Engineer: Which surface of the target, a DUF1905 domain-containing protein, does this nanobody cover?

Target: MENKEAEIKRNVFEFQAVIEAVPDKGGAYVRYPGDIRKELGKGRVKVEVTFDGEPYLGSIVNMGVKNEDGSVCYIIGIRKDIRSKIGKQPGDMVFVKVKEFIK

Starting binder: QVQLQESGGGLVQAGGSLRLSCAASGSFFEIIETGWYRQAPGKQRELLASIYPGDFTLYADSVKDRFTISRDNAKNTVYLQINSLKPEDTAVYYCNSWIRLRSGRYEDYWGQGTQVTVSS

A model of the two together, with the target as the first chain:
């Protein structure tokens, strides 16, 4: 009989977002629609994310982007090599799946 | 096993510049991301800039016009160029790297910090 381990089923959050450019710096990101401070008590969360099914390790972070109401809008950076693989650029819509990375 | 060492801080007059360095040493498989943070007395540590493989970068809005993060792959060193410094930039600056170890584990490493003091 195999060792029994507690299986922890983590929620994967799914959403669509527009890829946004970082002006004059060449970077890009998507807005995260949740609030990681309320969800997890953290100001930065390490994540496993997919962009149109392409996997990526990154972070949900506060970089000063604001929602319309002035609250913190957390973001996820999307690397240029990932954008190239999925054939997308700033202004395009991408399907995002994200869950917290657990050690 | 892995260590991060910051350097390049110091006392500087308002309007001045510094280049901070974060050198990674030890045995590891790869660096997933490196971030520069700062913490002023009585304040929470705040993320200023991040760099990823392929030199992808992100910046906090508060510093994007004055700070530049970069990397020298041959030296395993990440830099933060901090220009047009203001007294409000006075803080201890830390680097953090999220690293995949050869064991397959992922760990965060923090440097000890380097003090930046900006006089008016």
């Amino acid at each position: 009989m195999e060792n029994k381990e507690a299986e922890i089923k983590r929620n994967v959050f799914e959403f669509q977002a527009v890829i946004e450019a970082v002006p004059d710096k060449g970077g890009a990101y998507v807005r995260y629609p949740g609030d990681i401070r309320k969800e997890l008590g953290k100001g930065r969360v390490k994540v496993e994310v997919t962009f149109d099914g392409e996997p990526y390790l990154g972070s949900i972070v506060n970089m000063g982007v604001k929602n319309e109401d002035g609250s913190v809008c957390y973001i996820i950076g999307i690397r240029k090599d990932i954008r190239s693989k999925i054939g997308k650029q700033p202004g395009d819509m991408v399907f995002v799946k994200v869950k917290e990375f657990i050690k | 096993q892995v260590q991060l060492q910051e350097s390049g801080g110091g006392l500087v007059q308002a309007g001045g510049s510094l280049r901070l360095s974060c050198a990674a040493s030890g045995s590891f498989f790869e660096i997933i991301e490196t971030g520069w943070y700062r913490q002023a007395p009585g304040k929470q540590r705040e993320l200023l800039a991040s760099i990823y493989p392929g030199d992808f970068t992100l910046y906090a809005d508060s510093v994007k016009d004055r700070f530049t993060i970069s990397r020298d792959n041959a030296k395993n060193t990440v830099y933060l160029q901090i220009n047009s410094l203001k007294p409000e930039d006075t803080a201890v600056y830390y680097c953090n790297s999220w690293i995949r170890l050869r064991s397959g584990r992922y760990e965060d490493y923090w440097g000890q910090g380097t003090q930046v003091t900006v006089s008016s």

Analyst: Mostly strands and adjoining loops, where Arg44, Lys46 and Arg79 lie among hydrophobic residues such as Leu57, Met63 and Phe101. The structures are modeled, so every effect on binding is a prediction. Numbering is sequential along each chain, not an antibody scheme. Substituted residues are the binder's and their contact partners are the target's. The starting binder is our reference.

Engineer: Does glutamine in place of Asn96, with tryptophan in place of Tyr106, reduce affinity?

Analyst: Yes, predicted affinity falls sharply. In CDR3, Asn96 hydrogen-bonds to Arg44 and Tyr106 rests on Leu57 and Phe101. The variant has no reliable placement; either larger side chain may fit poorly.

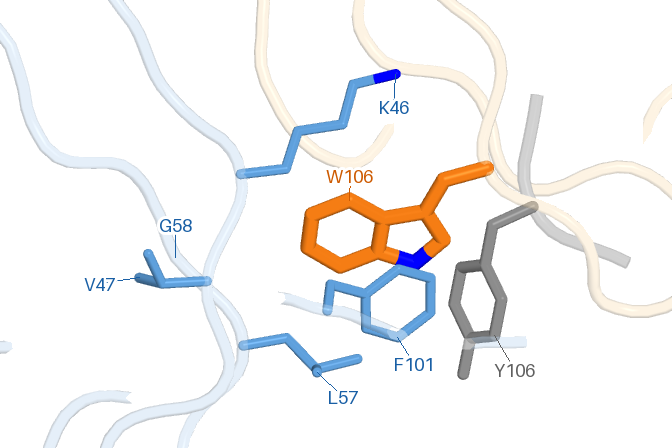
Tryptophan in place of Tyr106 near Leu57 and Phe101, with the old side chain gray, the new orange and target residues blue. In every panel, a dashed line is a polar contact in that particular model; some don't hold up in repeat predictions, and the text doesn't count them.

Engineer: Does tyrosine in place of Glu33, with glutamine in place of Trp98, make a weaker binder?

Analyst: Yes, much weaker in the model. Glu33 in CDR1 forms a salt bridge with Arg44 and a hydrogen bond with Ser59. Trp98 in CDR3 covers Lys46, Leu57, Gly58 and Phe101. Losing both a charge and a broad ring may explain the uncertain docking.

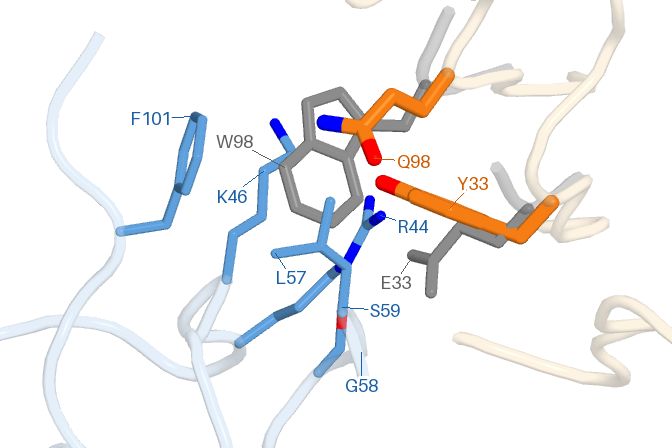
Glutamine 98 and tyrosine 33 overlaid on the reference pose, near Arg44 and Leu57.

Engineer: Would you keep methionine in place of Tyr59, with serine in place of Trp98?

Analyst: Drop them; predicted binding suffers badly, with no settled pose. Tyr59 in CDR2 lies against Lys25, and little serine probably cannot cover tryptophan's patch.

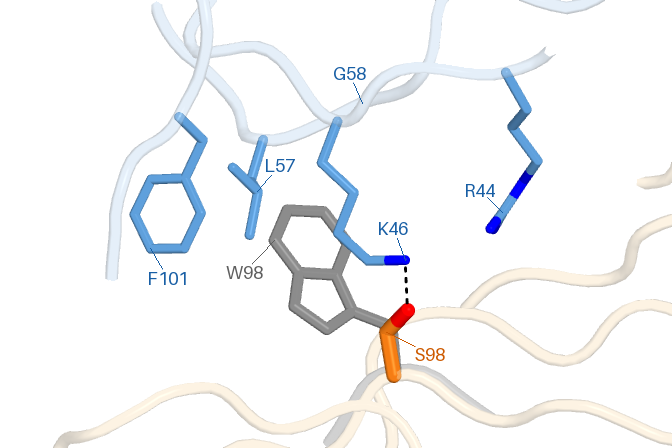
Serine in place of Trp98, near Lys46, Leu57 and Phe101.

Engineer: Does affinity fall with tryptophan in place of Glu33 and glutamine in place of Tyr59?

Analyst: Yes, the computed fall is steep, and the pose is uncertain. Tryptophan cannot balance Arg44's charge, and glutamine offers Lys25 no ring; either could matter.

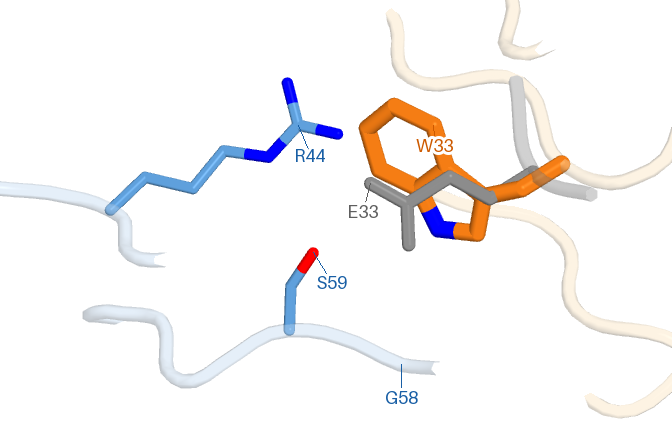
Tryptophan 33 overlaid on the reference pose, near Arg44 and Ser59.

Engineer: Is the binder weaker with leucine in place of Phe56 and phenylalanine in place of Asp108?

Analyst: Yes, predicted to be far weaker, without dependable docking. Phe56 in CDR2 touches Gly27, Ala28, Gly77, Ile78 and Arg79, while Asp108 in CDR3 pairs with Lys46. One substitution shrinks a packing group and the other removes a charge.

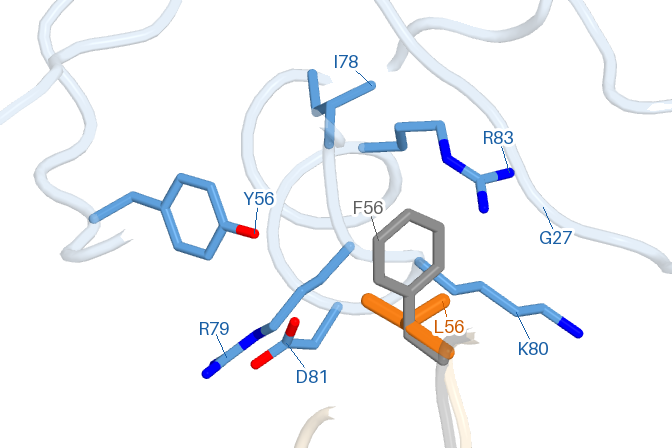
Leucine 56 overlaid on the reference pose, near Gly27, Ile78 and Arg79.

Engineer: Keep or drop glutamate in place of Tyr59, with arginine in place of Trp98?

Analyst: Drop them; modeled binding is much poorer and the placement unresolved. Glutamate might suit Lys25, but arginine would bring positive charge beside Lys46, where tryptophan supplies packing.

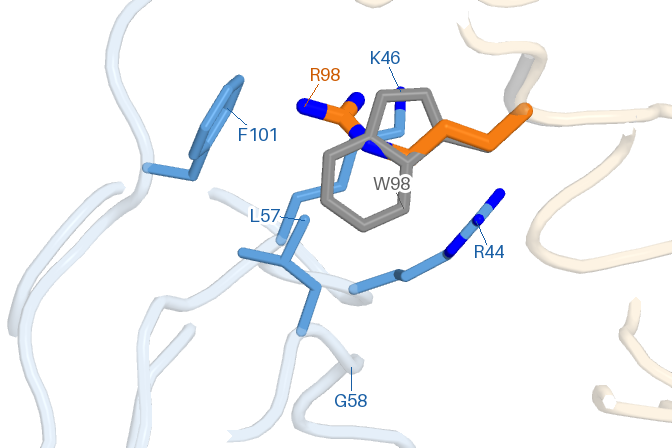
Arginine 98 overlaid on the reference pose, near Arg44, Lys46 and Phe101.

Engineer: Does histidine in place of Ile32, with leucine in place of Glu107, lower affinity?

Analyst: Yes, predicted affinity drops heavily, and no clear pose emerges. Ile32 in CDR1 only grazes Leu57, and Glu107 in CDR3 pairs with Lys103. Added polarity at the former or lost charge at the latter could be responsible.

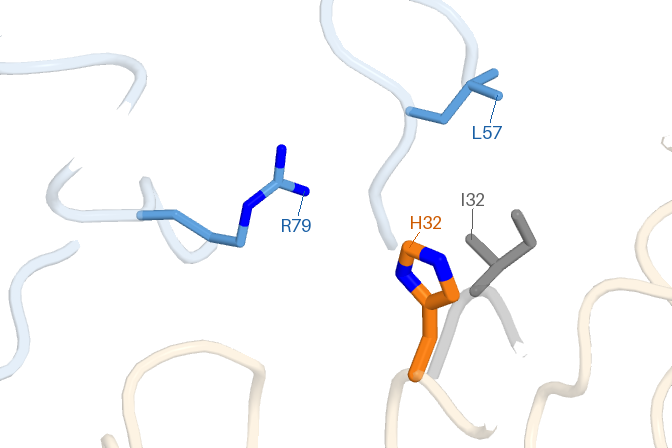
Histidine in place of Ile32, with Leu57 and Arg79.

Engineer: Do valine in place of Glu33 and threonine in place of Asp108 weaken the binder?

Analyst: Yes, greatly, by prediction. Neither can form the salt bridges to Arg44 and Lys46, which plausibly leaves the binder unanchored.

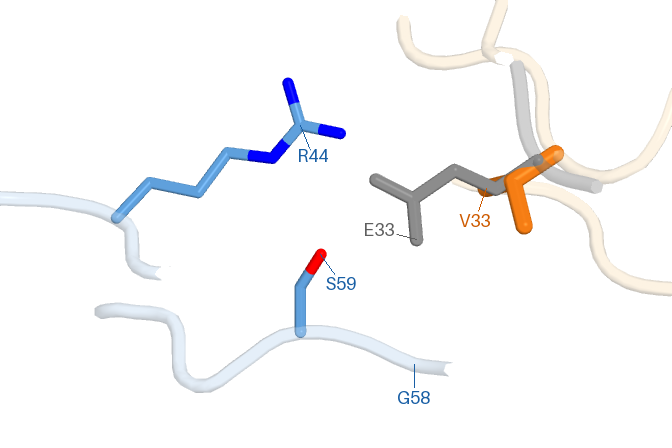
Valine 33 overlaid on the reference pose, near Arg44 and Ser59.

Engineer: Would you keep asparagine in place of Asp55, with leucine in place of Phe56?

Analyst: Keep them; predicted binding improves greatly, and this becomes the reference. Leu56 gives up Gly27 and Ala28 but retains Gly77, Ile78 and Arg79. Position 55 has no lasting contact before or after. The binder's Pro53 gains a backbone hydrogen bond to Arg79, while its framework Tyr37 loses a hydrogen bond to Arg44. CDR2 may sit better, though neither substitution can take sole credit. Leucine's earlier setback now looks more attributable to losing Asp108.

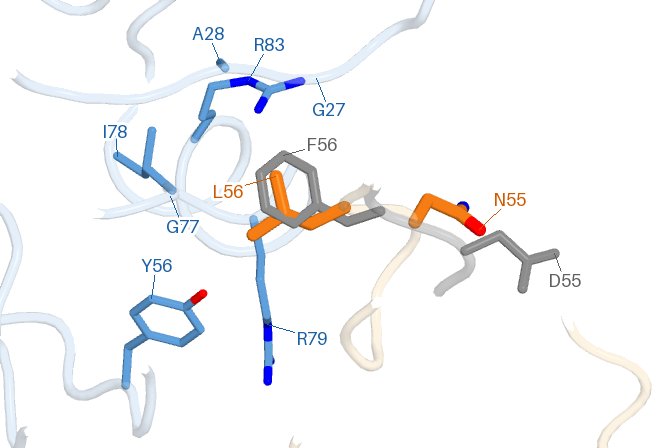
Leucine in place of Phe56 and asparagine in place of Asp55, near Gly77, Ile78 and Arg79.

Engineer: Does arginine in place of Tyr52, with histidine in place of Trp98, reduce affinity?

Analyst: Yes, the modeled loss is large, with docking in doubt. Tyr52 in CDR2 leans on Arg79, which could repel another arginine, and histidine offers Leu57 and Phe101 less surface.

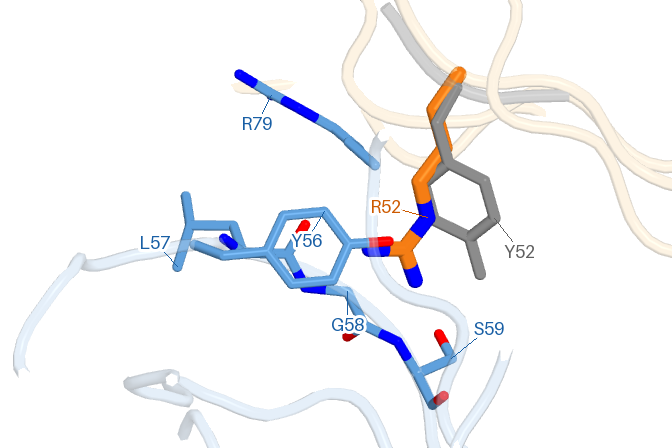
Arginine 52 overlaid on the reference pose, near Leu57 and Arg79.

Engineer: Do lysine in place of Leu58 and phenylalanine in place of Tyr106 make a weaker binder?

Analyst: Yes, weaker by prediction, and differently posed. Leu58 in CDR2 touches Gly77; lysine instead reaches Met63 and hydrogen-bonds to Asn62's backbone. Phe106 keeps Leu57 but trades Phe101 for Ile102. The new contacts apparently don't repay the shift.

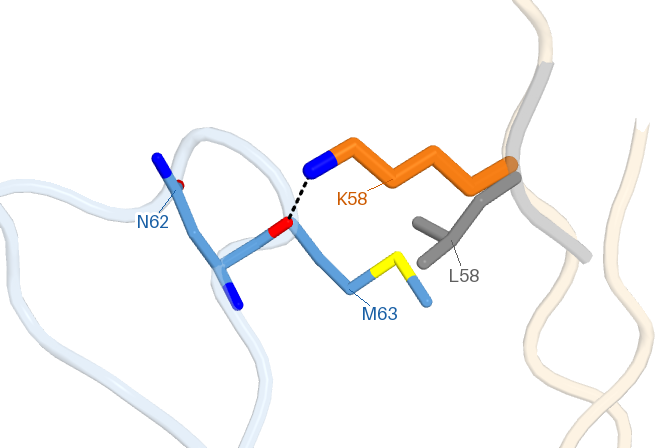
Lysine 58 near Asn62 and Met63, with the old binder overlaid on the new pose.

Engineer: Keep or drop tyrosine in place of Leu56, with glutamine in place of Tyr59?

Analyst: Drop them; computed binding suffers severely, and the pose is unreliable. Tyrosine may crowd Ile78 and Arg79, although phenylalanine fits there, and the ring against Lys25 goes too.

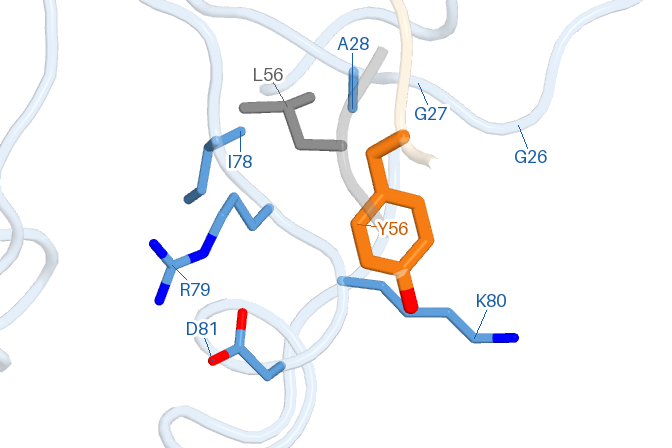
Tyrosine in place of Leu56, near Gly27, Ile78 and Arg79.

Engineer: Does affinity decrease with leucine in place of Tyr59 and glycine in place of Asn96?

Analyst: Yes, predicted affinity plunges, leaving no credible placement. Glycine has no side chain to hydrogen-bond with Arg44, and leucine may cover Lys25 less well.

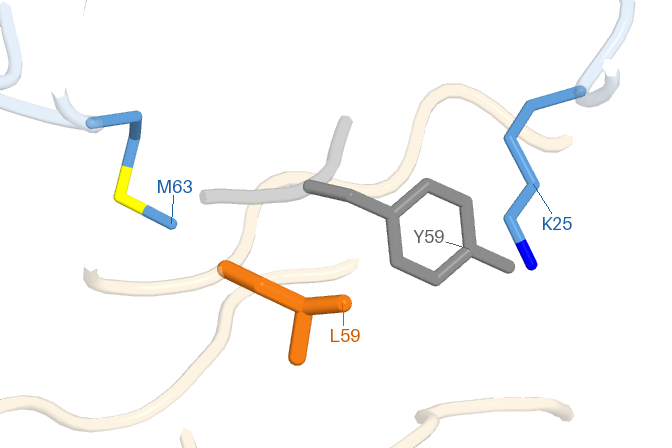
Leucine in place of Tyr59, near Lys25 and Met63.

Engineer: Is the binder weaker with glutamate in place of Asn96 and leucine in place of Trp98?

Analyst: Yes, far weaker as modeled, and uncertainly docked. Glutamate could in principle pair with Arg44, but it is longer than asparagine, and leucine, though hydrophobic, lacks tryptophan's breadth.

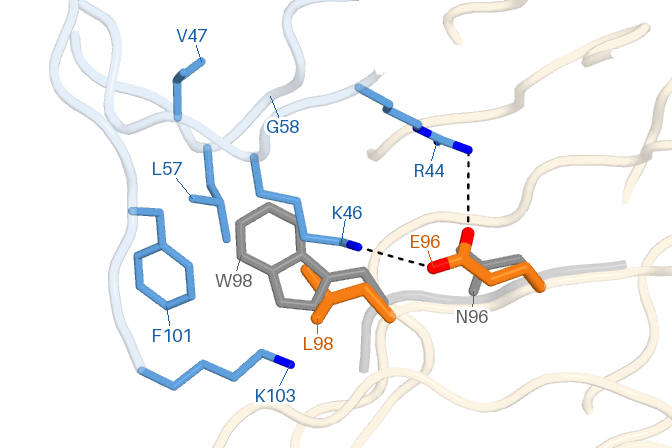
Leucine in place of Trp98 and glutamate in place of Asn96, near Arg44, Leu57 and Phe101.

Engineer: Would you keep tyrosine in place of Glu33, with phenylalanine in place of Tyr59?

Analyst: Drop them; predicted binding is far poorer. The binder relocates: its Tyr33 meets the target's Phe15 and Pro33 and hydrogen-bonds to Gln16's backbone, while Phe59 merely brushes Gln16 and Met93. Losing the Arg44 salt bridge may release it from the original site.

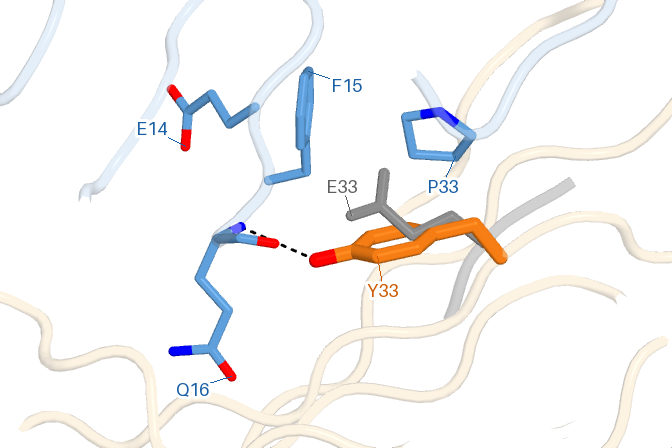
Tyrosine 33 near the target's Phe15, Gln16 and Pro33, with the old binder overlaid on the new pose.

Engineer: Does lysine in place of Gly54, with asparagine in place of Arg105, reduce affinity?

Analyst: No, predicted affinity increases, making this the reference. Gly54 in CDR2 only skims Arg79, Lys80 and Asp81; lysine lies against Arg79 and Asp81 and forms a salt bridge with the latter. The binder's Pro53 loses its backbone hydrogen bond. Position 105 in CDR3 holds no steady contact either way, so lysine is the likelier cause, though it is never tested alone.

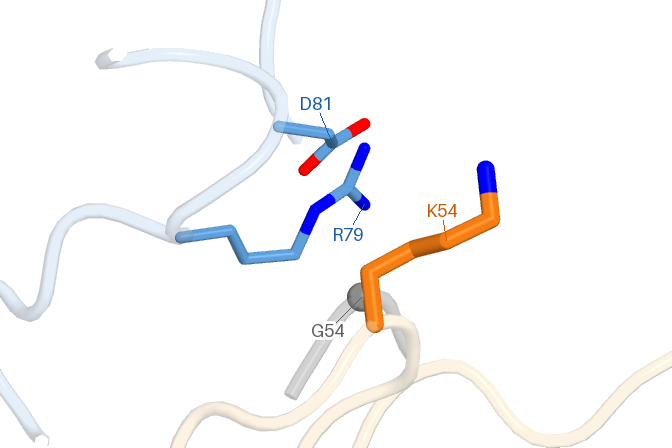
Lysine in place of Gly54, beside Arg79 and Asp81.

Engineer: Do isoleucine in place of Leu58 and asparagine in place of Asp108 weaken the binder?

Analyst: Yes, the prediction is much weaker, with no firm pose. Asp108 now pairs with both Arg44 and Lys46, and asparagine keeps its shape without its charge. Isoleucine's different branching may also sit badly against Gly77.

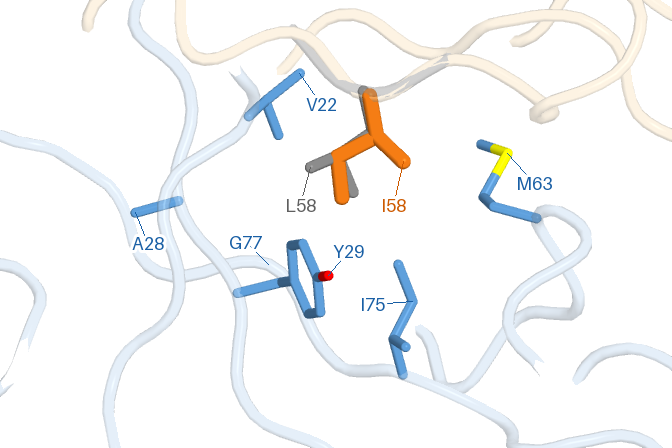
Isoleucine 58 overlaid on the reference pose, near Ala28, Met63 and Gly77.

Engineer: Keep or drop serine in place of Leu56, with glutamine in place of Trp98?

Analyst: Drop them; expected binding suffers heavily and docking is unresolved. Smaller polar groups probably forfeit packing around both Ile78 and Leu57.

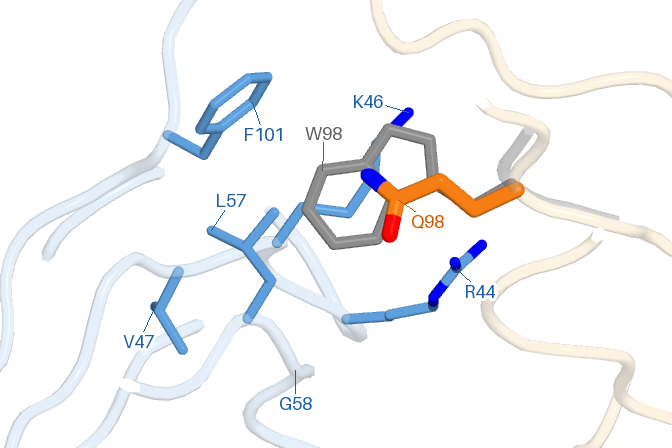
Glutamine 98 overlaid on the reference pose, near Lys46, Leu57 and Phe101.

Engineer: Does phenylalanine in place of Tyr52, with glutamate in place of Asp108, lower affinity?

Analyst: Yes, predicted affinity falls steeply, without a trustworthy pose. A ring remains for Arg79 and a negative charge for Arg44 and Lys46, so the contacts don't explain it.

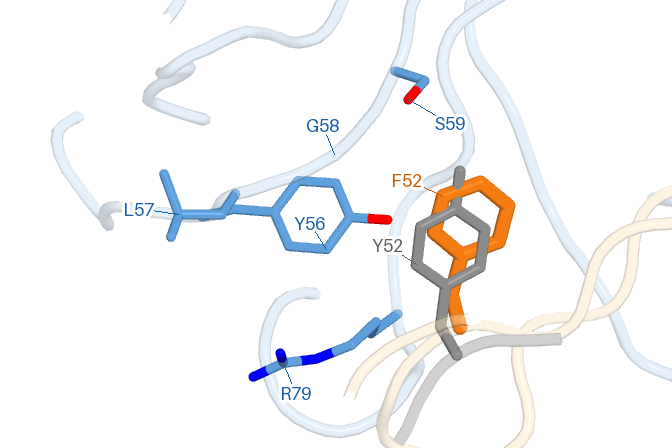
Phenylalanine 52 overlaid on the reference pose, near Leu57 and Arg79.

Engineer: Which design comes out best?

Analyst: The one carrying Lys54, Asn55, Leu56 and Asn105, predicted to bind far better than the start, with a confidently modeled interface.

Final binder: QVQLQESGGGLVQAGGSLRLSCAASGSFFEIIETGWYRQAPGKQRELLASIYPKNLTLYADSVKDRFTISRDNAKNTVYLQINSLKPEDTAVYYCNSWIRLRSGNYEDYWGQGTQVTVSS

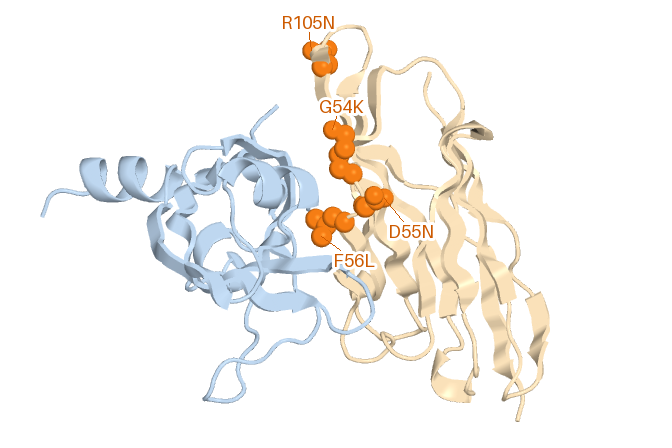
The final complex, with the target pale blue, the binder pale orange and substituted side chains as orange spheres.

Engineer: What does this target want from a binder?

Analyst: The predictions favor acidic Glu33 and Asp108, plus polar Asn96, facing the target's Arg44 and Lys46. They favor broad aromatics, Trp98 and Tyr106, over its Leu57 and Phe101. In CDR2 they favor leucines at 56 and 58 by Gly77, tyrosines at 52 and 59 against Arg79 and Lys25, and lysine at 54 reaching Asp81. Framework Leu47, Ala60 and Asp61 hold the target's Met63.

They disfavor neutralizing Glu33 or Asp108, or replacing Trp98 or Tyr59, and even conservative changes can be costly. Because every variant pairs substitutions, each single-position preference remains an inference.